The target is a ribosomal subunit interface protein from Bacteroidota, possibly a single domain of it. Its binding site spans two helices and the neighbouring strands and loops, where an exposed phenylalanine lies among basic and acidic side chains.

Target sequence: MKVQMHSVHFDADQKLLDFIQKRLDKLETFYDRVTEGEVILKLNNKDGIANKTVEIKLLVPGATLFSQEDAPSFEAAADAASESLKRQITKHKEKILAH

Starting design, a 66-residue minibinder: VKFSSLSARERILLALFIRKYIRAARRSGDENSPAAQRAYALYDELVKELDDDELDEFFDLADEAD

A model of the two together, with the target as the first chain:
Amino acid sequence: MKVQMHSVHFDADQKLLDFIQKRLDKLETFYDRVTEGEVILKLNNKDGIANKTVEIKLLVPGATLFSQEDAPSFEAAADAASESLKRQITKHKEKILAH
Amino acid sequence: VKFSSLSARERILLALFIRKYIRAARRSGDENSPAAQRAYALYDELVKELDDDELDEFFDLADEAD
């Protein structure tokens, strides 16, 4: 799928971007009506603890799906965000089929 | 931690095992424990060493486990 990735105030390495791209391509195999994705990568420092945030928006017919997850690494946050999106895709598909 | 002595298959299997632990820790609210924090670091190191085909296999296996 077409994915736009943004890192806020840091340069994300290409290996990280490739990881995220591959993860989202697997969501497209789960639901081929996903058209575009937008990913925002942020560094957070809460209470002296550094965390990473991944926000993912997916464009699907009739909706925009969104997930935001924090983890000590971007890869883990992206994986958690993708799992949330898989659940949202399943609910979206069920709504469409019920009509 | 040095994972360069492991085969790609061994790194994939270990990453899947660690991923399963991390997901359970998130569900139970333990993701900030010292053990979970070390598991996150290991997860990150393992997946960074996978090439495109290996990463593709890793995600397929992870999705089958879900």
């Amino acid at each position: 799928m077409k994915v736009q990735m943004h890192s806020v105030h840091f340069d994300a390495d290409q290996k990280l971007l490739d990881f995220i791209q591959k993860r989202l391509d697997k969501l497209e195999t789960f639901y081929d009506r996903v058209t575009e994705g937008e990913v925002i990568l942020k560094l957070n420092n809460k209470d002296g603890i550094a965390n990473k945030t991944v926000e993912i928006k997916l464009l699907v017919p009739g909706a925009t799906l969104f997930s935001q997850e924090d983890a000590p690494s971007f890869e883990a946050a992206a994986d958690a965000a993708s799992e949330s999106l898989k659940r949202q895709i399943t609910k979206h598909k069920e709504k469409i089929l019920a009509h | 931690v040095k994972f360069s002595s492991l085969s790609a298959r061994e790194r994939i299997l270990l990453a899947l095992f660690i991923r399963k632990y991390i997901r359970a820790a998130r569900r139970s609210g333990d993701e900030n424990s010292p053990a979970a924090q070390r598991a996150y670091a290991l997860y990150d190191e393992l997946v960074k060493e996978l090439d495109d085909d290996e990463l593709d296999e890793f995600f397929d296996l992870a999705d089958e486990a879900d």

All structures and binding outcomes here are computer predictions, not measurements.

At the start, the binder's first helix formed salt bridges from Arg19, Arg23 and Arg26 to target Asp79, Glu83 and Glu69. Its second helix lay along target Pro72, Ser73, Glu75 and Ala76. Its third placed Leu55 and Phe59 against target Phe19, with aspartates facing target Lys22, Arg23, Lys26 and Lys86. Each variant was made from, and compared with, the best design up to that point, called the parent sequence.

Asp44Ser/Lys48Arg, in the second helix, was predicted to improve binding. Asp44 had held a negative charge near target Glu75, whereas the neutral serine hydrogen-bonded to both Glu75 and Ser73. Position 48 exchanged a backbone hydrogen bond to target Lys15 for a salt bridge with target Asp13. Relief of repulsion and the new charge pair could each have helped. Both mutations entered the parent sequence.

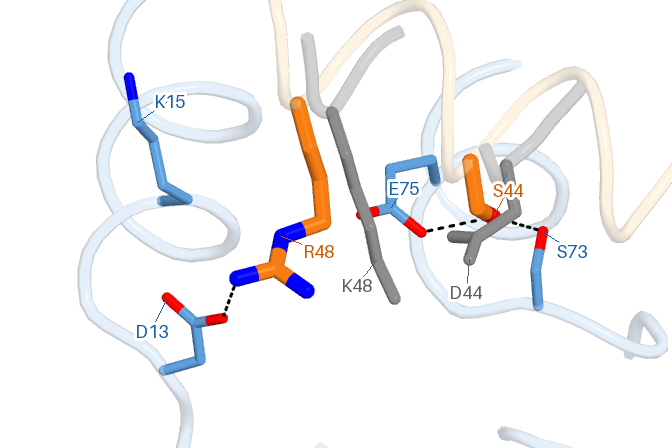
Asp44Ser/Lys48Arg near target Asp13, Lys15, Ser73 and Glu75, with old side chains gray, new ones orange and target residues blue. Throughout, dashed lines are the polar contacts of just the one model drawn; the text counts only contacts that most of the models share.

Tyr40Leu/Arg48Trp ranked far worse. In the parent sequence, Tyr40 rested on target Pro72 and Ala76, and Arg48 paired with target Asp13. Tryptophan cannot supply that positive charge, but the model could not place this variant reliably, so its contacts offered no explanation.

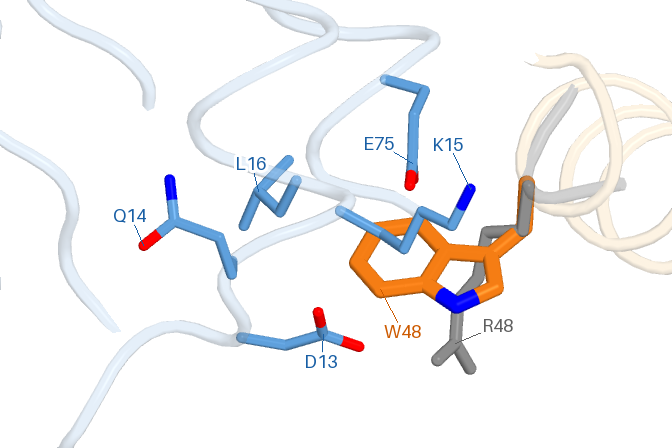
Arg48Trp, overlaid on the earlier pose, near target Asp13, Lys15 and Glu75.

With Leu55Asn, in the third helix, predicted binding was weaker. Leucine had packed against target Phe19 and Lys22, while asparagine only grazed them. A polar amide is probably a poor partner for an aromatic ring and the hydrocarbon stem of a lysine.

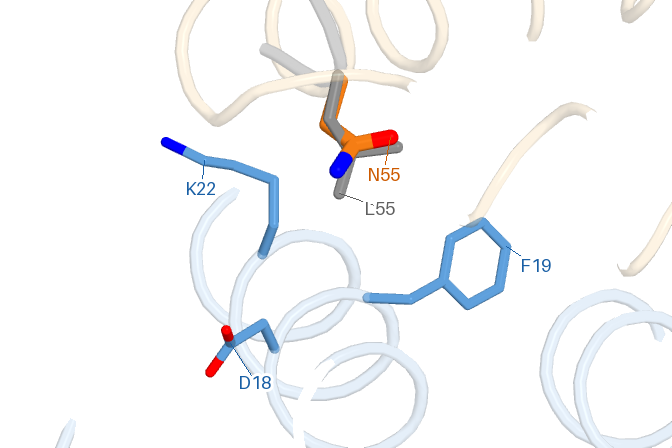
Leu55Asn beside target Asp18, Phe19 and Lys22.

Leu55Val/Phe59Ala made the modelled interaction much weaker. Phe59 had spanned target Phe19, Lys22, Arg23 and Lys26, but alanine reached only Lys26, and Val55 kept only Lys22. Binder Phe58 came into contact with target Phe19, apparently without replacing the lost hydrophobic cover. The salt bridges from binder Asp52 and Asp56 to target Lys22 also disappeared.

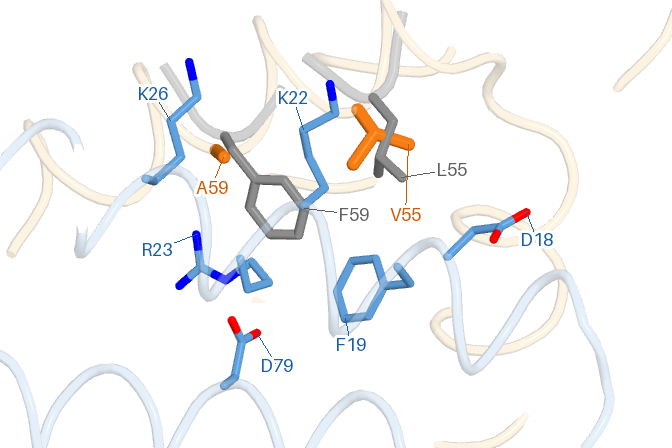
Leu55Val/Phe59Ala facing target Phe19, Lys22, Arg23 and Lys26.

Leu50Arg/Asp60Ala ranked worse. Leu50, in the loop before the third helix, had been at the fringe of target Lys15. The binder now docked differently, with Arg50 pairing with target Asp79, while Ala60 gave up the aspartate's salt bridge to target Lys26. The new charge pair thus belonged to another arrangement and was no simple addition to the existing interface.

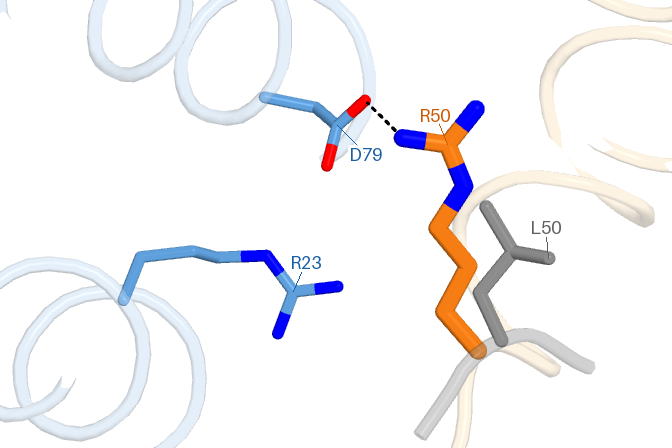
Leu50Arg near target Arg23 and Asp79, with the old binder overlaid on the new pose.

Tyr40Arg/Asp52Tyr was predicted to be very damaging. Arg40 kept the contact with target Pro72 but not Ala76. At the start of the third helix, Tyr52 lay against target Lys22 and hydrogen-bonded to target Asp25, replacing a salt bridge to Lys22. Binder Arg26 also lost its hold on the backbone of target Asp70. Either mutation could have been responsible.

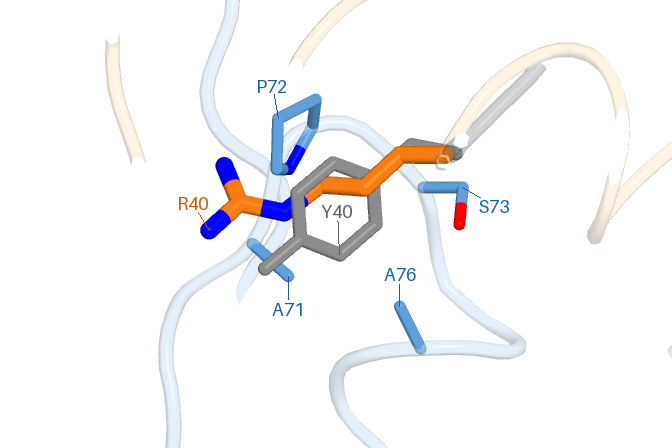
Tyr40Arg beside target Ala71, Pro72, Ser73 and Ala76.

For Tyr43Asp/Ser44Gln, predicted binding was much weaker. Tyr43, in the second helix, had packed against target Phe19, Glu75 and Asp79 and hydrogen-bonded to Asp79. Aspartate made no lasting contact, plausibly because it is short and shares the charge of those acidic residues. Gln44 touched target Ser73 and Glu75 but lacked the serine's hydrogen bonds.

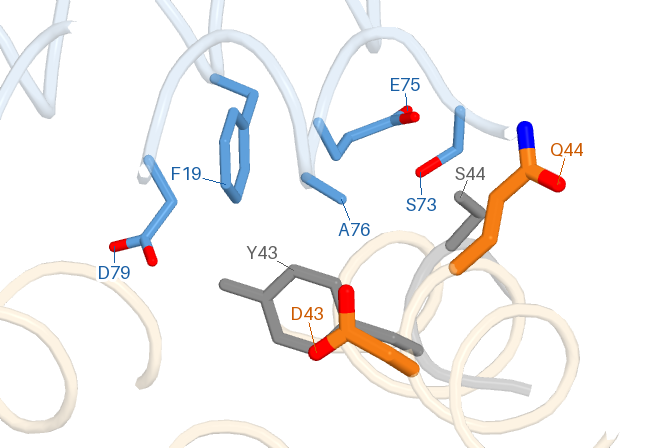
Tyr43Asp/Ser44Gln near target Phe19, Ser73, Glu75 and Asp79.

Leu55Lys ranked far worse. Lysine still touched target Phe19, but the contact with target Lys22 was lost and the binder shifted. A positive charge next to Lys22 was probably unfavorable. Together with the asparagine variant, this suggested that position 55 needed a nonpolar side chain.

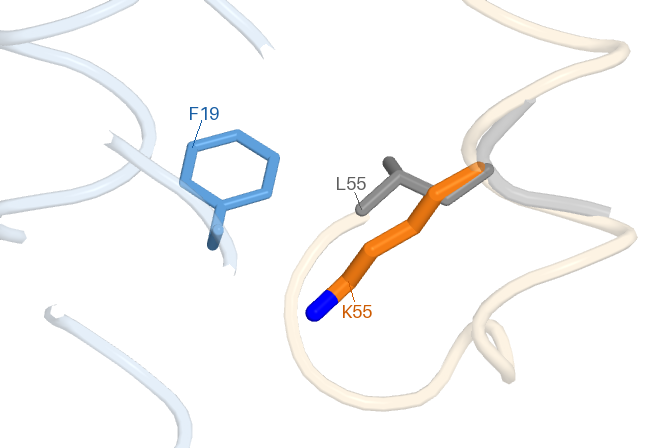
Leu55Lys beside target Phe19, with the old binder overlaid on the new pose.

Arg23Lys, in the binder's first helix, was predicted to be tolerated, with little change in binding. Lysine preserved the salt bridge to target Glu83, suggesting that either positive side chain could serve. Without a clear gain, the parent sequence kept arginine.

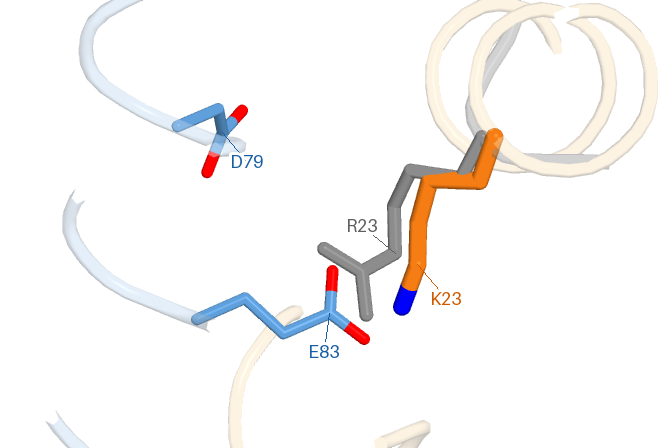
Arg23Lys facing target Asp79 and Glu83.

The modelled interaction became much weaker with Arg23Asn/Leu55Phe. The short, neutral asparagine lost the salt bridge to target Glu83 and found no stable partner. Phe55 contacted target Phe19 and Lys22 as leucine had, though binder Asp63 no longer paired with target Lys86. The missing charge was a plausible cause, but a cost from the bulkier ring could not be excluded.

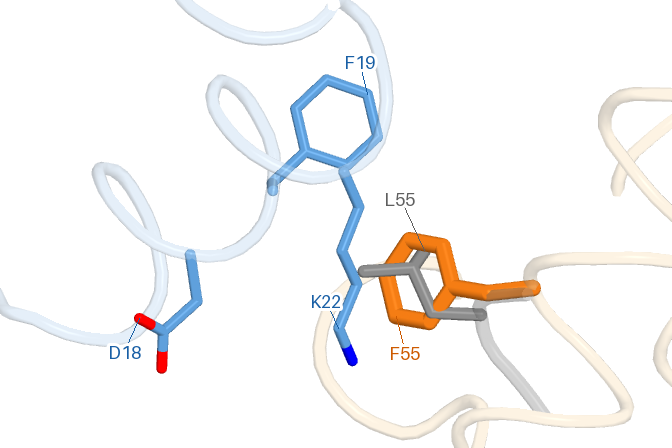
Leu55Phe beside target Asp18, Phe19 and Lys22.

Phe59Tyr/Asp63Glu was predicted to impair binding severely. Tyr59 retained the phenylalanine's neighbours and added a hydrogen bond to the backbone of target Phe19. Glu63, late in the third helix, kept the salt bridges to target Arg23 and Lys86. Binder Asp56 packed less against target Lys22, and binder Asp66 lost target Lys86, but these changes did not readily explain so large a drop.

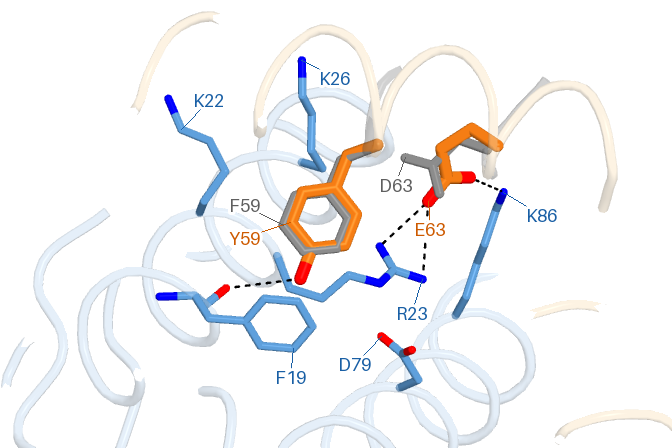
Phe59Tyr/Asp63Glu near target Phe19, Lys22, Arg23, Lys26 and Lys86.

Val47Tyr/Asp60Gln ranked far worse. Val47, late in the second helix, had sat against target Phe19 and Glu75. Tyrosine extended to target Lys15 and Leu16 as well and hydrogen-bonded to Glu75, while Gln60 lost the salt bridge to target Lys26. Binder Asp52 also lost its bridge to target Lys22. Crowding by the ring or the loss of charge pairs may have outweighed the added contacts.

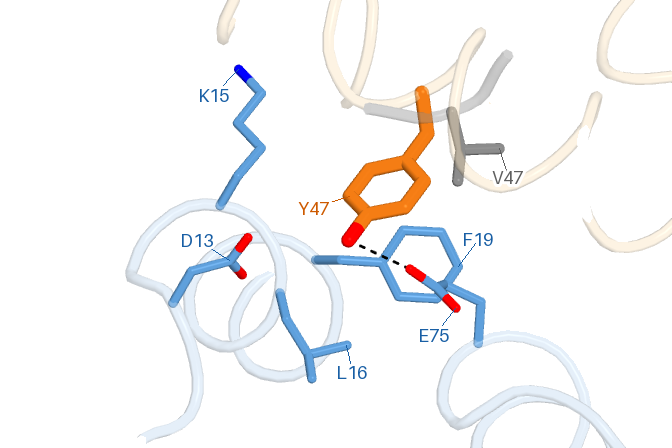
Val47Tyr among target Lys15, Leu16, Phe19 and Glu75.

Leu55Ile/Phe59Trp left predicted binding about the same. Ile55 still packed against target Phe19 and Lys22. Trp59 kept target Phe19, Lys22 and Arg23, traded Lys26 for Asp79, and hydrogen-bonded to the Phe19 backbone. Binder Asp52 and Asp56 lost their bridges to target Lys22, while binder Arg19 gained one to target Glu83. Gains and losses may have cancelled, and the parent sequence was retained.

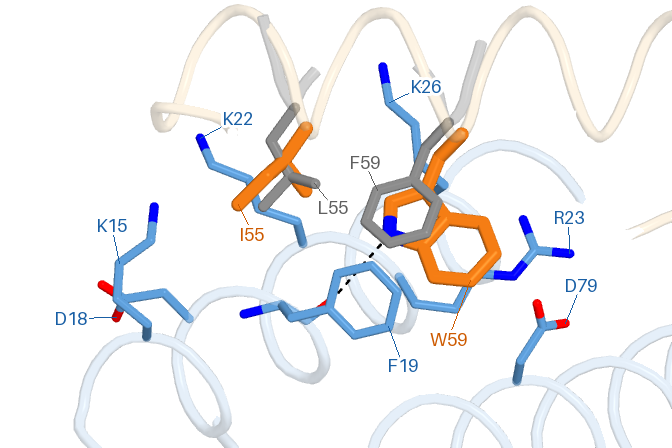
Leu55Ile/Phe59Trp near target Phe19, Lys22, Arg23, Lys26 and Asp79.

Tyr40Ala was predicted to be advantageous. Alanine gave up the contact with target Ala76 but kept Pro72, and its backbone hydrogen-bonded to target Ser73, which binder Ser44 released. The small side chain probably let the second helix settle more comfortably against this target loop. Ala40 was carried into the parent sequence.

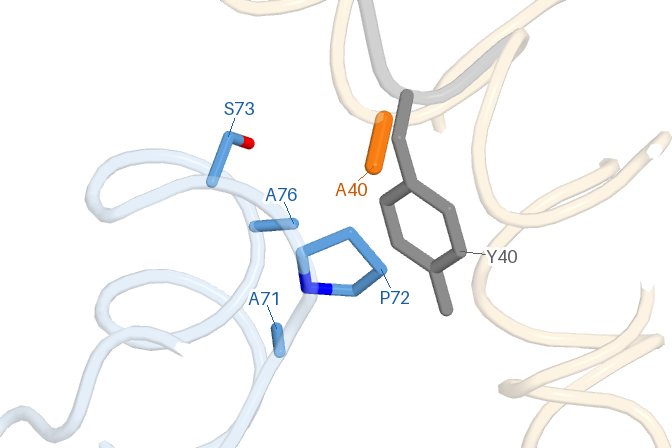
Tyr40Ala beside target Ala71, Pro72, Ser73 and Ala76.

Leu55Ile/Asp63Ser weakened the modelled interaction. Here Ile55 packed against target Lys22 but no longer Phe19. Ser63 lost the salt bridges to target Arg23 and Lys86, and only brushed the latter. Isoleucine had been tolerated alongside Trp59, which pointed toward the lost charge, although its fit beside Phe59 might also have been poorer.

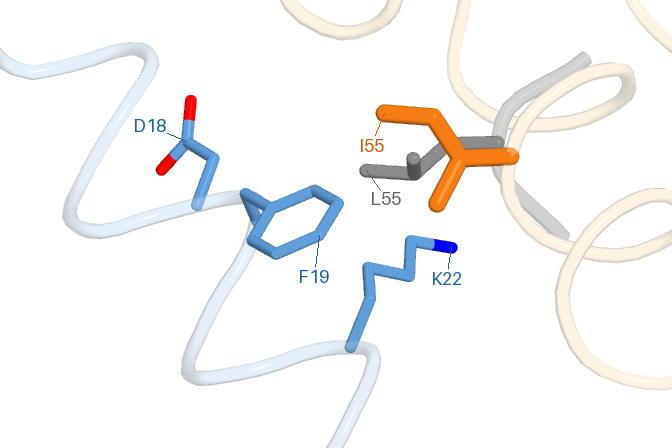
Leu55Ile beside target Asp18, Phe19 and Lys22.

Gln37Arg/Tyr43Trp, both in the second helix, ranked better. Gln37 had rested on target Pro72, and arginine kept that contact while reaching a target strand to hydrogen-bond with Asn51 and the Ala50 backbone. Binder Asn32 also bonded to target Asn51. Trp43 covered target Phe19, Glu75 and Ala76, as tyrosine did in this parent sequence, and extended to Asp79. Longer polar reach and broader packing may both have contributed, and both mutations were kept.

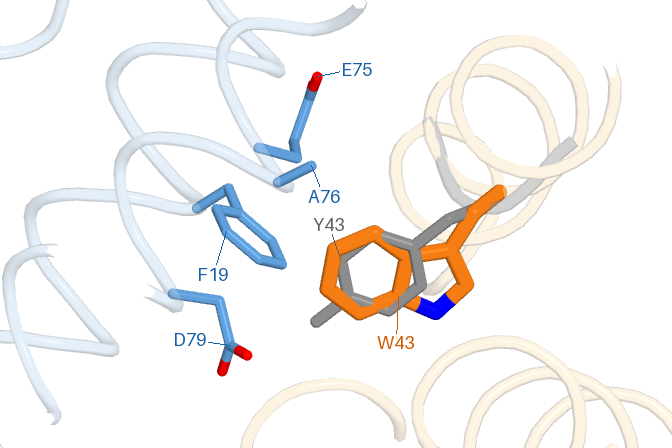
Tyr43Trp against target Phe19, Glu75, Ala76 and Asp79.

Predicted binding was much weaker with Arg19Lys/Ile22Val, in the binder's first helix. Lys19 kept the salt bridge to target Asp79 and added one to Glu83. Val22 lost the isoleucine's marginal contact with target Ala76, and binder Asn32 lost its hydrogen bond to target Asn51. These modest changes did not account well for the size of the effect.

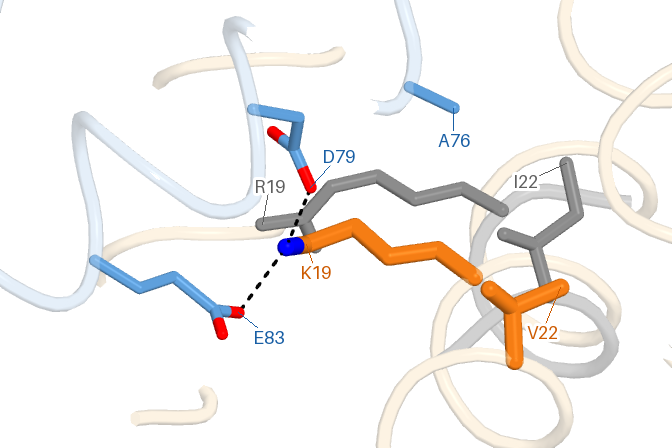
Arg19Lys/Ile22Val near target Ala76, Asp79 and Glu83.

Ala40Tyr/Ser44Asp, which restored two starting residues, ranked far worse. Tyr40 regained target Ala76 but lost the backbone hydrogen bond to target Ser73. Asp44 bonded to Ser73, yet again placed a negative charge beside target Glu75. The hydrogen bonds from binder Asn32 to target Asn51 and from binder Arg37 to target Ala50 were lost too. This was consistent with a preference for small, uncharged residues on this face of the helix.

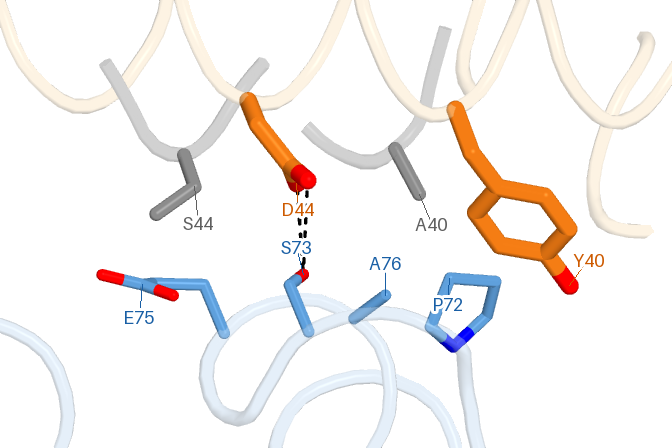
Ala40Tyr/Ser44Asp beside target Pro72, Ser73, Glu75 and Ala76.

The best design overall carried Gln37Arg/Tyr40Ala/Tyr43Trp/Asp44Ser/Lys48Arg, all in the second helix. It ranked far better than the starting design, and its interface was predicted with confidence.

Final sequence: VKFSSLSARERILLALFIRKYIRAARRSGDENSPAARRAAALWSELVRELDDDELDEFFDLADEAD

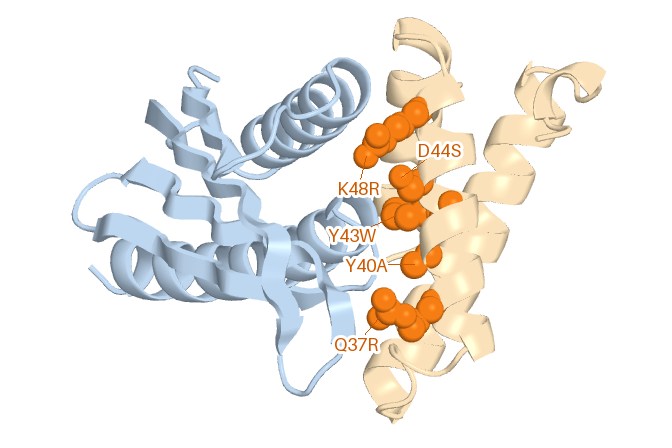
The final complex, with the target pale blue, the binder pale orange and side chains that differ from the start shown as orange spheres.

The predictions favored a hydrophobic centre around target Phe19, made of binder Trp43, Val47, Leu55 and Phe59. Position 55 called for a nonpolar side chain, with leucine the best supported, and positions 43 and 59 for large aromatic rings. Against target Pro72, Ser73 and Glu75, the model preferred a small residue at binder position 40 and a small, neutral hydrogen-bonding one at 44. At the edges, it favored binder Arg37 reaching target Ala50 and Asn51, and binder Arg48 pairing with target Asp13 and Glu75, though each arrived together with another mutation.

Around that centre, the favored designs matched charges. Binder Arg19, Arg23 and Arg26 met target Asp79, Glu83 and Glu69, with lysine tolerated at binder position 23. Binder Asp52, Asp56, Asp60 and Asp63 met target Lys22, Lys26 and Arg23. The predictions argued against polar or charged residues at binder position 55, loss of the rings at 43 or 59, acidic residues near target Glu75, and removal of the surrounding salt bridges, although only the first of these was tested by single mutations.